# Changing an antibody Fv against the biopolymer transporter ExbD

Target, ExbD from Gammaproteobacteria: PATPQPRPEKPIFLSVKTDKSLYLGEEKVAREQIGQVLDARTKGKKDTTIFFQADKGVDYGDLMDVMNTLRGAGYLKVGLVGLETVGKK

Starting Fv, numbered sequentially along each chain: VH: QVQLVQSGAEVKKPGSSVKVSCKASGGSSNILDFGWVRQAPGQGLEWVGSVMSFFRKINYARKFQGRVTITADKSSNIAYMELTSLRFEDTAVYYCARLLVIVELQEGLALYFTMHVWGQGTTVTVSS VL: QSALTQPPSASGSPGQSVTISCTGTYNDIGNNDYVSWYQQHAGKVPKLMIFEVSKRNSGVPDRFSGSKSGNTASLTVSGLQAEDEADYYCSSSNPVDNKMVFGGGTKLTVL

Modelled complex:
Amino acid sequence: PATPQPRPEKPIFLSVKTDKSLYLGEEKVAREQIGQVLDARTKGKKDTTIFFQADKGVDYGDLMDVMNTLRGAGYLKVGLVGLETVGKK
Amino acid sequence: QVQLVQSGAEVKKPGSSVKVSCKASGGSSNILDFGWVRQAPGQGLEWVGSVMSFFRKINYARKFQGRVTITADKSSNIAYMELTSLRFEDTAVYYCARLLVIVELQEGLALYFTMHVWGQGTTVTVSS
Amino acid sequence: QSALTQPPSASGSPGQSVTISCTGTYNDIGNNDYVSWYQQHAGKVPKLMIFEVSKRNSGVPDRFSGSKSGNTASLTVSGLQAEDEADYYCSSSNPVDNKMVFGGGTKLTVL
């Protein structure tokens, strides 16, 4: 039988915290290392959608800095789901 | 898990206005993107408009241009859709939805969206 | 204004496969991978099933699949079950003017 079609991979989430720190999933990552870590996580598949999350208080400039970082690393497709993890009260 | 709760049913006269609210619960993100879709009785889904607050982009379907205003209030996490000069054919269930927005960065910002999480709907009835 | 064309109805028996088509313009479908499919059971709110032509939303069984050829996108429901009886709508997100269009809907009946 033919090789099964690839399943959708788990989304990769890049989070920006209020203090501007960056996380890929649960792993804190320096801005300068984002490309390297993403390349490892995606196995170099640059067409992978990177999903973005931001804490309350992260502004437009912060988002655009992250977008420019992703663009420079060759990740040109970013998902914005409005997925607020259930906020703590 | 984001949930969307909409305001209650409305009965309106022709020529009046309605403002439907949509509150996102469990959410605290700076990304506040909502779409509005309506469904007249026995009919299909019809896009009304969308607000992508982060990008300061608000777009309306051509048939609603000039009669609809869509806003989102970041502090209360509530989106609104106001439709004016109501007609009998505006009778419908109005849904809000949180958007999945895909941004393509190749040449500027190309924005694509999908209605990801849906509110329960608000029935608006226009009758004399 | 462009609209996406779907057959008004489709049917199949349990265990069979049914394919629902969604035909649009080159710009809405042929050149555009931001095509989605929604399921709506009678009296219920719509639910996102497929986005980006073929990607399943979380929690959607893998018997739902999407594809595209030319100006036609397709939703295939394999292993048809009674619970699949619903209306199905396609949509396309057009980056020009940041707008969205829906298909007219297809009522799927499970015989």

All structures and binding effects here are computed, not measured, and may be mistaken.

## Heavy-chain Asn30 to Leu and Leu99 to Phe

Changing heavy-chain Asn30 to Leu and Leu99 to Phe lowers predicted affinity. In CDR-H1, Asn30 touches target Lys56 and hydrogen-bonds to the backbone of Val58. Leucine cannot make that side-chain bond and meets target Leu63 instead. Position 99 stays marginal, but neighbouring heavy-chain Arg98 loses its salt bridge to target Glu84. The starting design remains the reference.

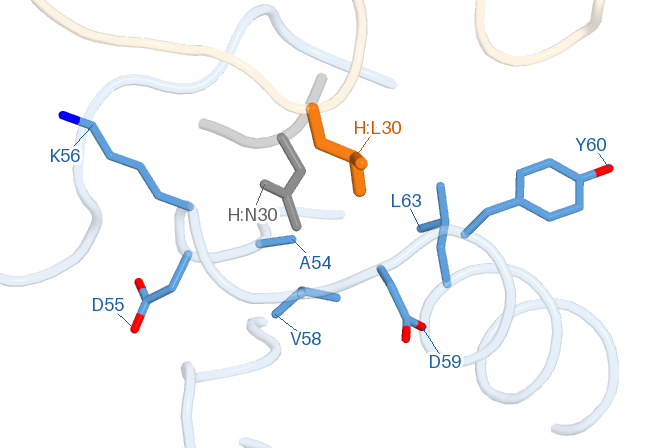
Heavy-chain Asn30 to Leu near target Lys56, Val58 and Leu63, with the old side chain gray, the new one orange and target residues blue. Each close-up shows one of several predicted models, with close polar atoms joined by dashes; only those that persist from model to model count as bonds in the text.

## Heavy-chain Phe54 to Met and Glu107 to Asp

With heavy-chain Phe54 changed to Met and Glu107 to Asp, predicted affinity rises. The flexible methionine in CDR-H2 keeps phenylalanine's contact with target Leu63 but leaves Tyr60, which heavy-chain Arg56 now touches. Neither acid at 107 engages the target steadily, so position 54 is the likelier cause. Both changes enter the reference.

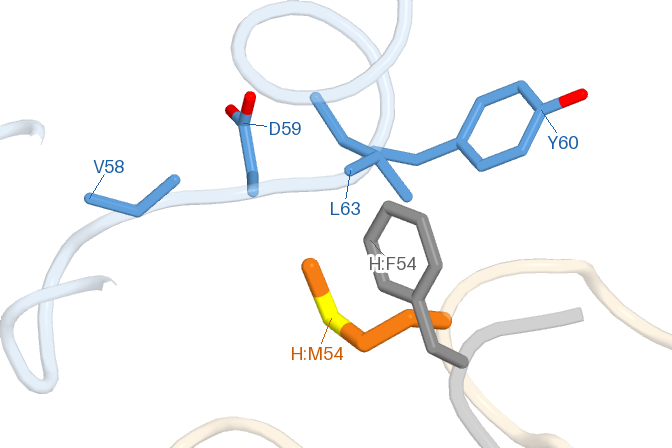
Heavy-chain Phe54 to Met beside target Tyr60 and Leu63.

## Heavy-chain Ser28 to Asp and Ile102 to Tyr

Predicted affinity falls when heavy-chain Ser28 becomes Asp and Ile102 becomes Tyr. Asp28 loses serine's faint contact with target Lys56. In CDR-H3, Ile102 lies against target Lys77, whereas tyrosine reaches Thr49, Phe51 and Gly79. Light-chain Glu52 also loses its salt bridge to that lysine, perhaps outweighing the ring's new contacts.

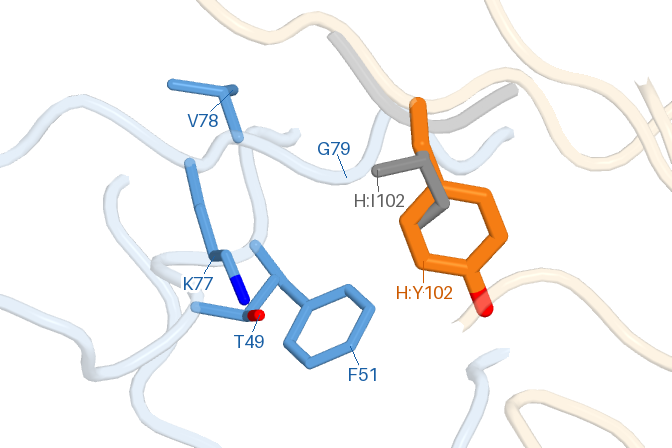
Heavy-chain Ile102 to Tyr among target Thr49, Phe51, Lys77 and Gly79.

## Heavy-chain Met54 to Leu and light-chain Met100 to Phe

Heavy-chain Met54 to Leu, together with light-chain Met100 to Phe, raises predicted affinity. Leucine touches target Leu63 just as methionine does, and light-chain position 100 has no steady target contact in either form. The contacts do not explain the gain, though leucine may lose less flexibility on binding. This design becomes the reference.

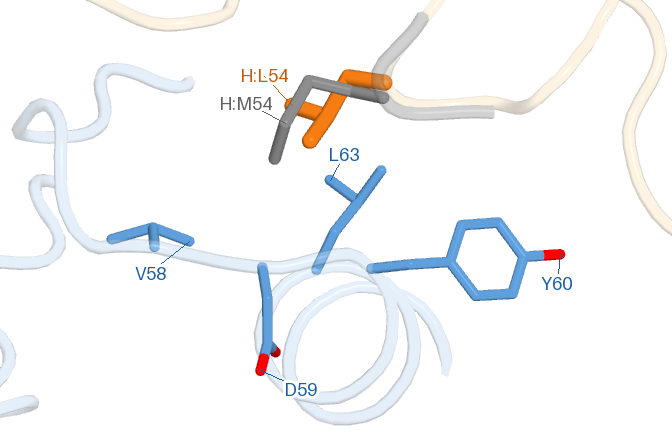
Heavy-chain Met54 to Leu next to target Leu63.

## Heavy-chain Asn30 to Ala and His116 to Leu

Changing heavy-chain Asn30 to Ala and His116 to Leu brings a rise in predicted affinity. Alanine trades asparagine's contacts with target Lys56 and Val58 for close contact and a backbone-to-backbone hydrogen bond with Ala54. Heavy-chain Ile31 gains target Gly82, and the backbone of framework Lys74 bonds to target Lys56. Position 116 only grazes the target, so the smaller residue at 30 plausibly helps the loop settle. Both changes are carried forward.

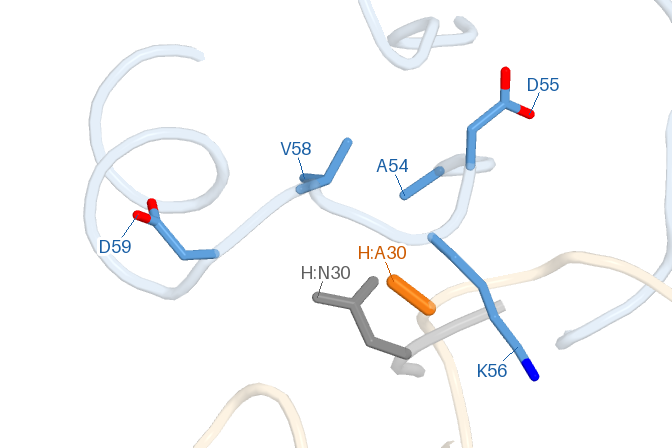
Heavy-chain Asn30 to Ala beside target Ala54, Lys56 and Val58.

## Heavy-chain Ser28 to Tyr and Ile31 to Tyr

When heavy-chain Ser28 and Ile31 both become Tyr, predicted affinity falls. Ile31 nestles among target Phe52, Gln53, Leu80, Val81 and Gly82, but its replacement meets only Ala54. Tyr28 loses serine's backbone bond to target Lys56, and heavy-chain Ser29 and Ala30 lose their bonds to target Ala54. The rings appear too bulky for this closely fitted loop.

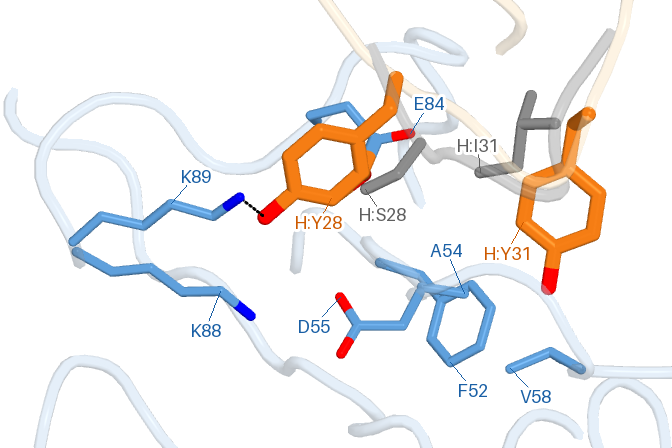
Heavy-chain Ser28 to Tyr and Ile31 to Tyr near target Phe52, Ala54 and Glu84.

## Heavy-chain Phe55 to Trp and Val101 to Ile

Predicted affinity falls sharply with heavy-chain Phe55 to Trp and Val101 to Ile. Tryptophan retains target Leu63 and Leu80 and adds Met67, while Ile101 preserves the backbone bond to target Leu80. Heavy-chain Arg98 loses its bond to target Gly82. These differences hardly explain so large a fall, although both residues grow and may crowd the interface.

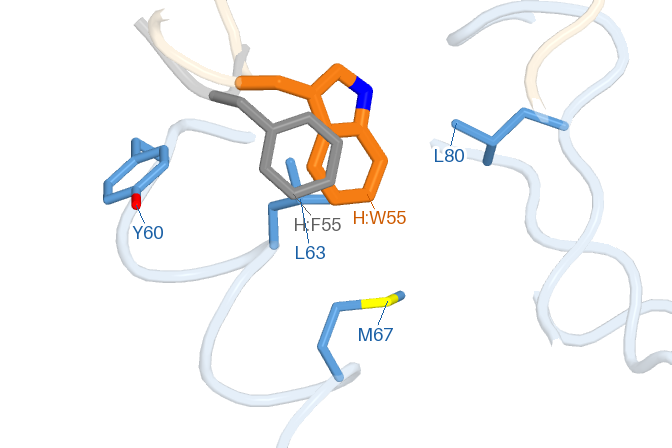
Heavy-chain Phe55 to Trp against target Leu63, Met67 and Leu80.

## Heavy-chain Arg98 to Thr and Leu109 to Phe

Heavy-chain Arg98 to Thr and Leu109 to Phe together lower predicted affinity. Arginine hydrogen-bonds to the backbone of target Gly82, which the short threonine does not reach. Phe109 keeps target Met64 and adds Arg71, but heavy-chain Gly108 loses its backbone bond to that arginine. The added contact seems a poor exchange for the lost bonds.

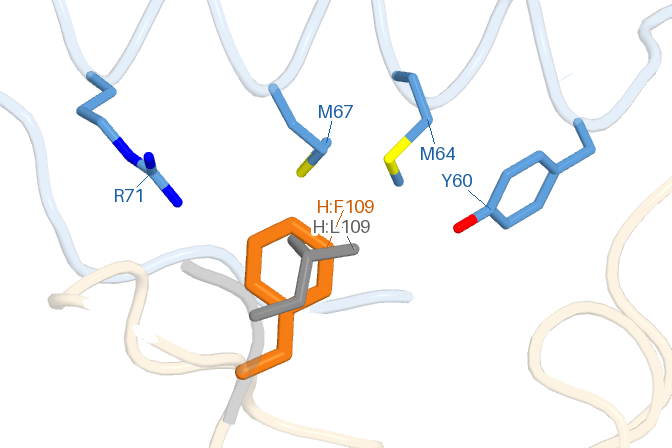
Heavy-chain Leu109 to Phe beside target Met64 and Arg71.

## Heavy-chain Leu54 to Arg and Ile102 to Val

Changing heavy-chain Leu54 to Arg and Ile102 to Val produces a large fall in predicted affinity. Val102 still touches target Lys77, but Arg54 leaves target Asp59 and Leu63 to bond with the backbone of Val81. The antibody shifts position, and heavy-chain residues 28 to 30 lose their bonds to target Ala54 and Lys56. A charge probably suits the site beside target Leu63 poorly.

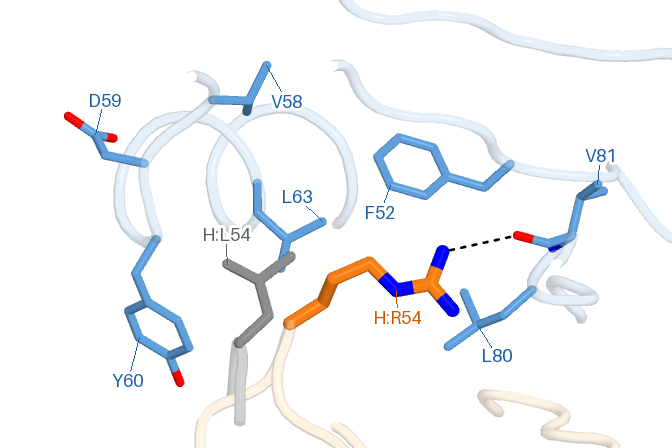
Heavy-chain Leu54 to Arg with target Asp59, Leu63 and Val81.

## Heavy-chain Leu99 to Ala and Ile102 to Phe

With heavy-chain Leu99 changed to Ala and Ile102 to Phe, predicted affinity falls. Ala99 loses a marginal contact with target Leu80. Phe102, like the earlier tyrosine, leaves target Lys77 for Thr49, Phe51 and Gly79. The repeated pattern suggests that a ring fits poorly here, though neither is tested alone.

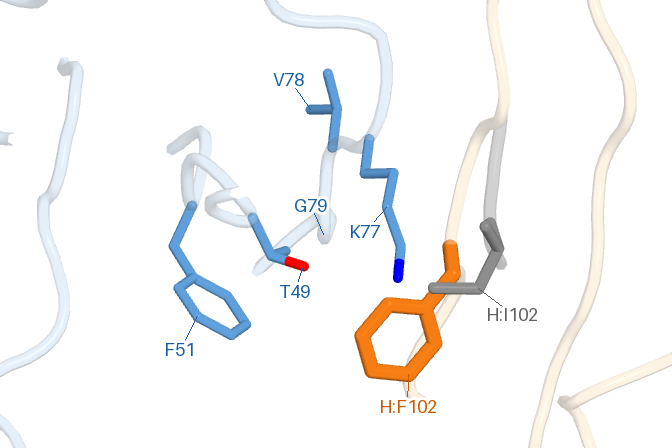
Heavy-chain Ile102 to Phe among target Thr49, Phe51, Lys77 and Gly79.

## Heavy-chain Phe55 to Leu and Val103 to Trp

Heavy-chain Phe55 to Leu and Val103 to Trp leave predicted affinity about level. Leu55 preserves contact with target Leu63 and Leu80. Trp103 keeps the backbone bond to target Val78 and reaches helix residues Leu63, Met64 and Met67. However, heavy-chain Leu109 loses target Met64 and heavy-chain Gly108 loses target Arg71, so gains and losses may cancel. The reference stands.

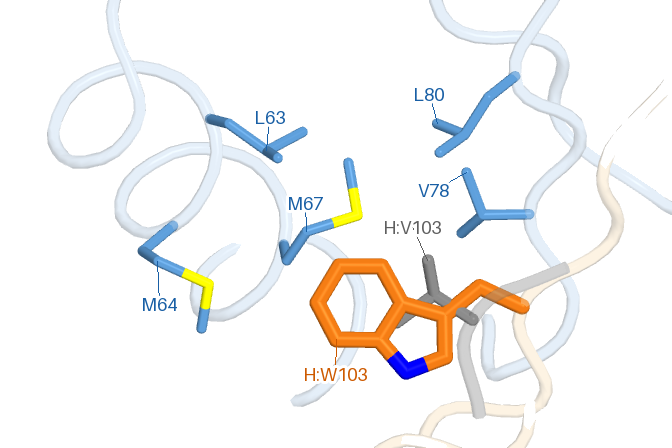
Heavy-chain Val103 to Trp against target Leu63, Met64, Met67 and Val78.

## Heavy-chain Arg56 to Pro and Gly108 to Leu

Predicted affinity falls once heavy-chain Arg56 becomes Pro and Gly108 becomes Leu. Position 56 loses target Tyr60, position 108 loses its backbone bond to target Arg71, and heavy-chain Phe55 moves off target Leu63. Introducing proline and replacing glycine both restrict backbone shape, so either may disturb its loop.

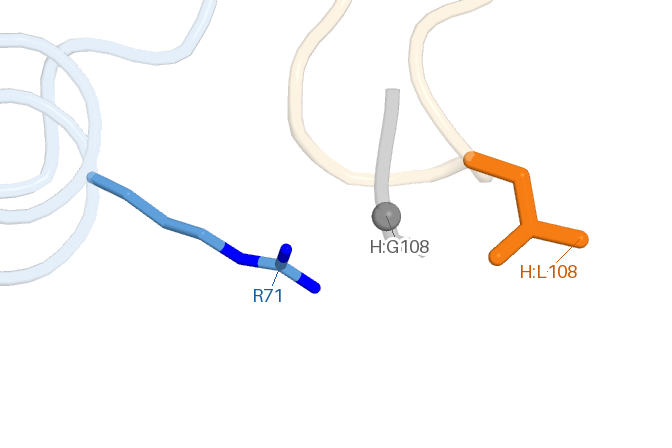
Heavy-chain Gly108 to Leu near target Arg71.

## Heavy-chain Ala30 to Leu and Gln106 to Leu

Changing heavy-chain Ala30 to Leu and Gln106 to Leu lowers predicted affinity. Leu30 touches target Phe52 and Asp59 but gives up the bond to Ala54, and heavy-chain Ser28 switches its backbone bond from target Lys56 to Gly82. Leu106 only brushes target Leu76, against which glutamine rests. The larger residue at 30 appears to displace CDR-H1.

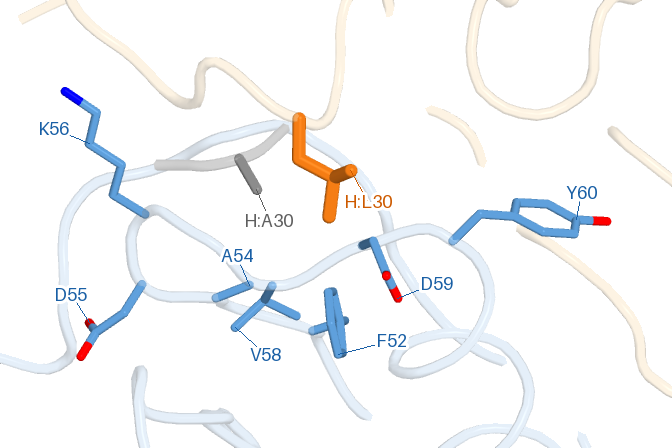
Heavy-chain Ala30 to Leu near target Phe52, Ala54 and Asp59.

## Heavy-chain Ala30 to Asn and Gln106 to Leu

Heavy-chain Ala30 to Asn, with Gln106 to Leu, makes predicted affinity fall steeply. Asn30 leaves target Ala54 for Lys56, and heavy-chain Ile31 loses target Leu80. Leu106 exchanges target Leu76 for a backbone bond to Arg71. This design differs from the previous one only at 30, so asparagine seems to fit even less well than leucine in this setting.

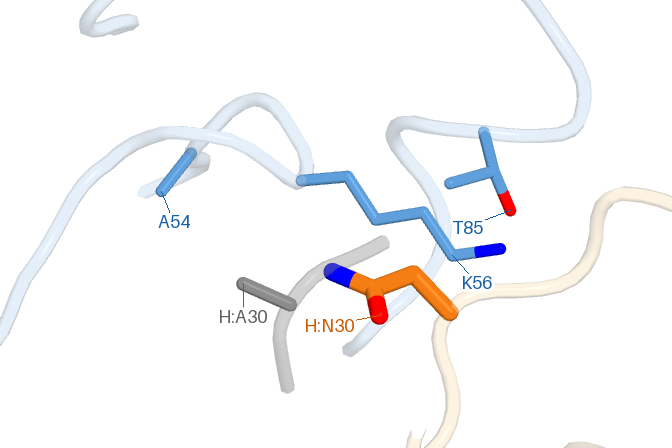
Heavy-chain Ala30 to Asn near target Ala54 and Lys56, with the old binder laid onto the new pose.

## Heavy-chain Arg56 to Gly and Gln106 to Gly

Predicted affinity holds roughly steady when heavy-chain Arg56 and Gln106 both become Gly. Their contacts with target Tyr60 and Leu76 disappear, and Gly106 takes over backbone bonding to target Arg71 from heavy-chain Leu105 and Gly108. Neither side chain appears essential, but the reference is unchanged.

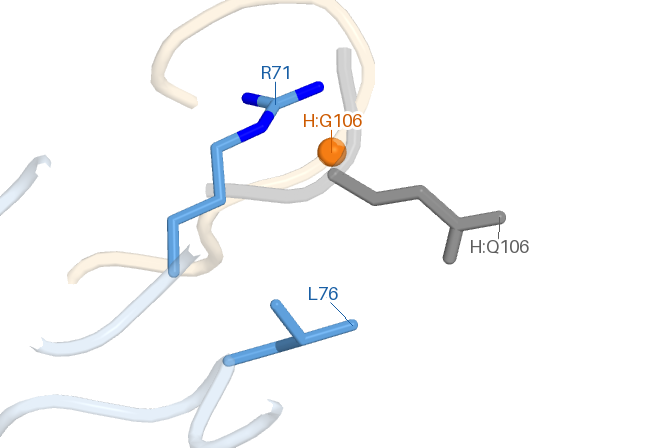
Heavy-chain Gln106 to Gly beside target Arg71 and Leu76.

## Heavy-chain Leu105 to Val and light-chain Glu52 to Asn

A large fall in predicted affinity follows heavy-chain Leu105 to Val and light-chain Glu52 to Asn. Leu105 sits among target Met67, Arg71, Leu76 and Val78. The shorter valine loses Met67, Val78 and the backbone bond to Arg71. Neutral Asn52 cannot keep the salt bridge to target Lys77, and heavy-chain Ile102 also leaves that lysine. Either the emptied hydrophobic site or the lost charge pair could be responsible.

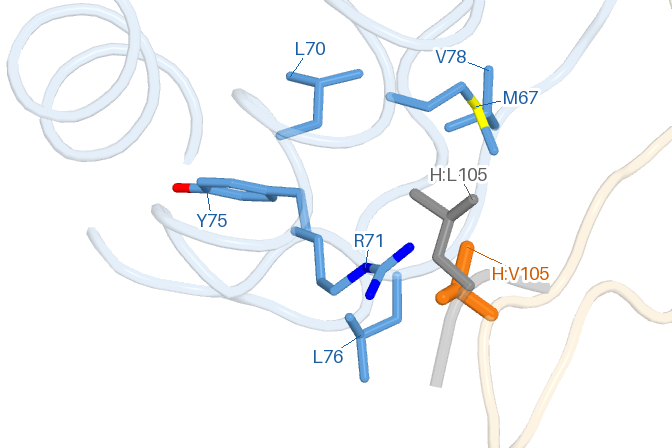
Heavy-chain Leu105 to Val among target Met67, Arg71, Leu76 and Val78.

## What the predictions favor

The best design carries heavy-chain Ala30, Leu54, Asp107 and Leu116 with light-chain Phe100. Its predicted affinity is far above that of the start, and its interface is modelled with confidence.

Final design: VH: QVQLVQSGAEVKKPGSSVKVSCKASGGSSAILDFGWVRQAPGQGLEWVGSVMSLFRKINYARKFQGRVTITADKSSNIAYMELTSLRFEDTAVYYCARLLVIVELQDGLALYFTMLVWGQGTTVTVSS VL: QSALTQPPSASGSPGQSVTISCTGTYNDIGNNDYVSWYQQHAGKVPKLMIFEVSKRNSGVPDRFSGSKSGNTASLTVSGLQAEDEADYYCSSSNPVDNKFVFGGGTKLTVL

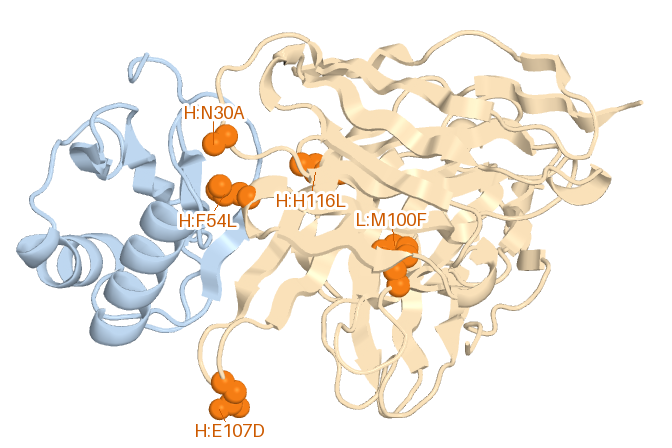
The final complex, with the target pale blue, the binder pale orange and side chains that differ from the start as orange spheres.

The predictions favor a CDR-H3 whose backbone pairs with the target's strand, with heavy-chain Val101, Val103 and Leu105 bonding to target Leu80, Val78 and Leu76. Heavy-chain Leu105 supplies hydrophobic reach toward target Met67, while heavy-chain Leu54 and a phenylalanine or leucine at 55 cover target Leu63. CDR-H1 fits best with small residues at 28 and 30 and isoleucine at 31. The favored polar partners are heavy-chain Arg98 for target Gly82 and light-chain Glu52 for target Lys77, with heavy-chain Ile102 alongside.

Because the changes come in pairs, individual effects remain uncertain. On the heavy chain, the predictions discourage larger residues at 30, rings at 28, 31 and 102, a positive charge at 54, the pairing of Trp55 with Ile101, and a shorter side chain at 105. Added bulk brings no predicted gain in designs where existing hydrogen bonds or salt bridges give way.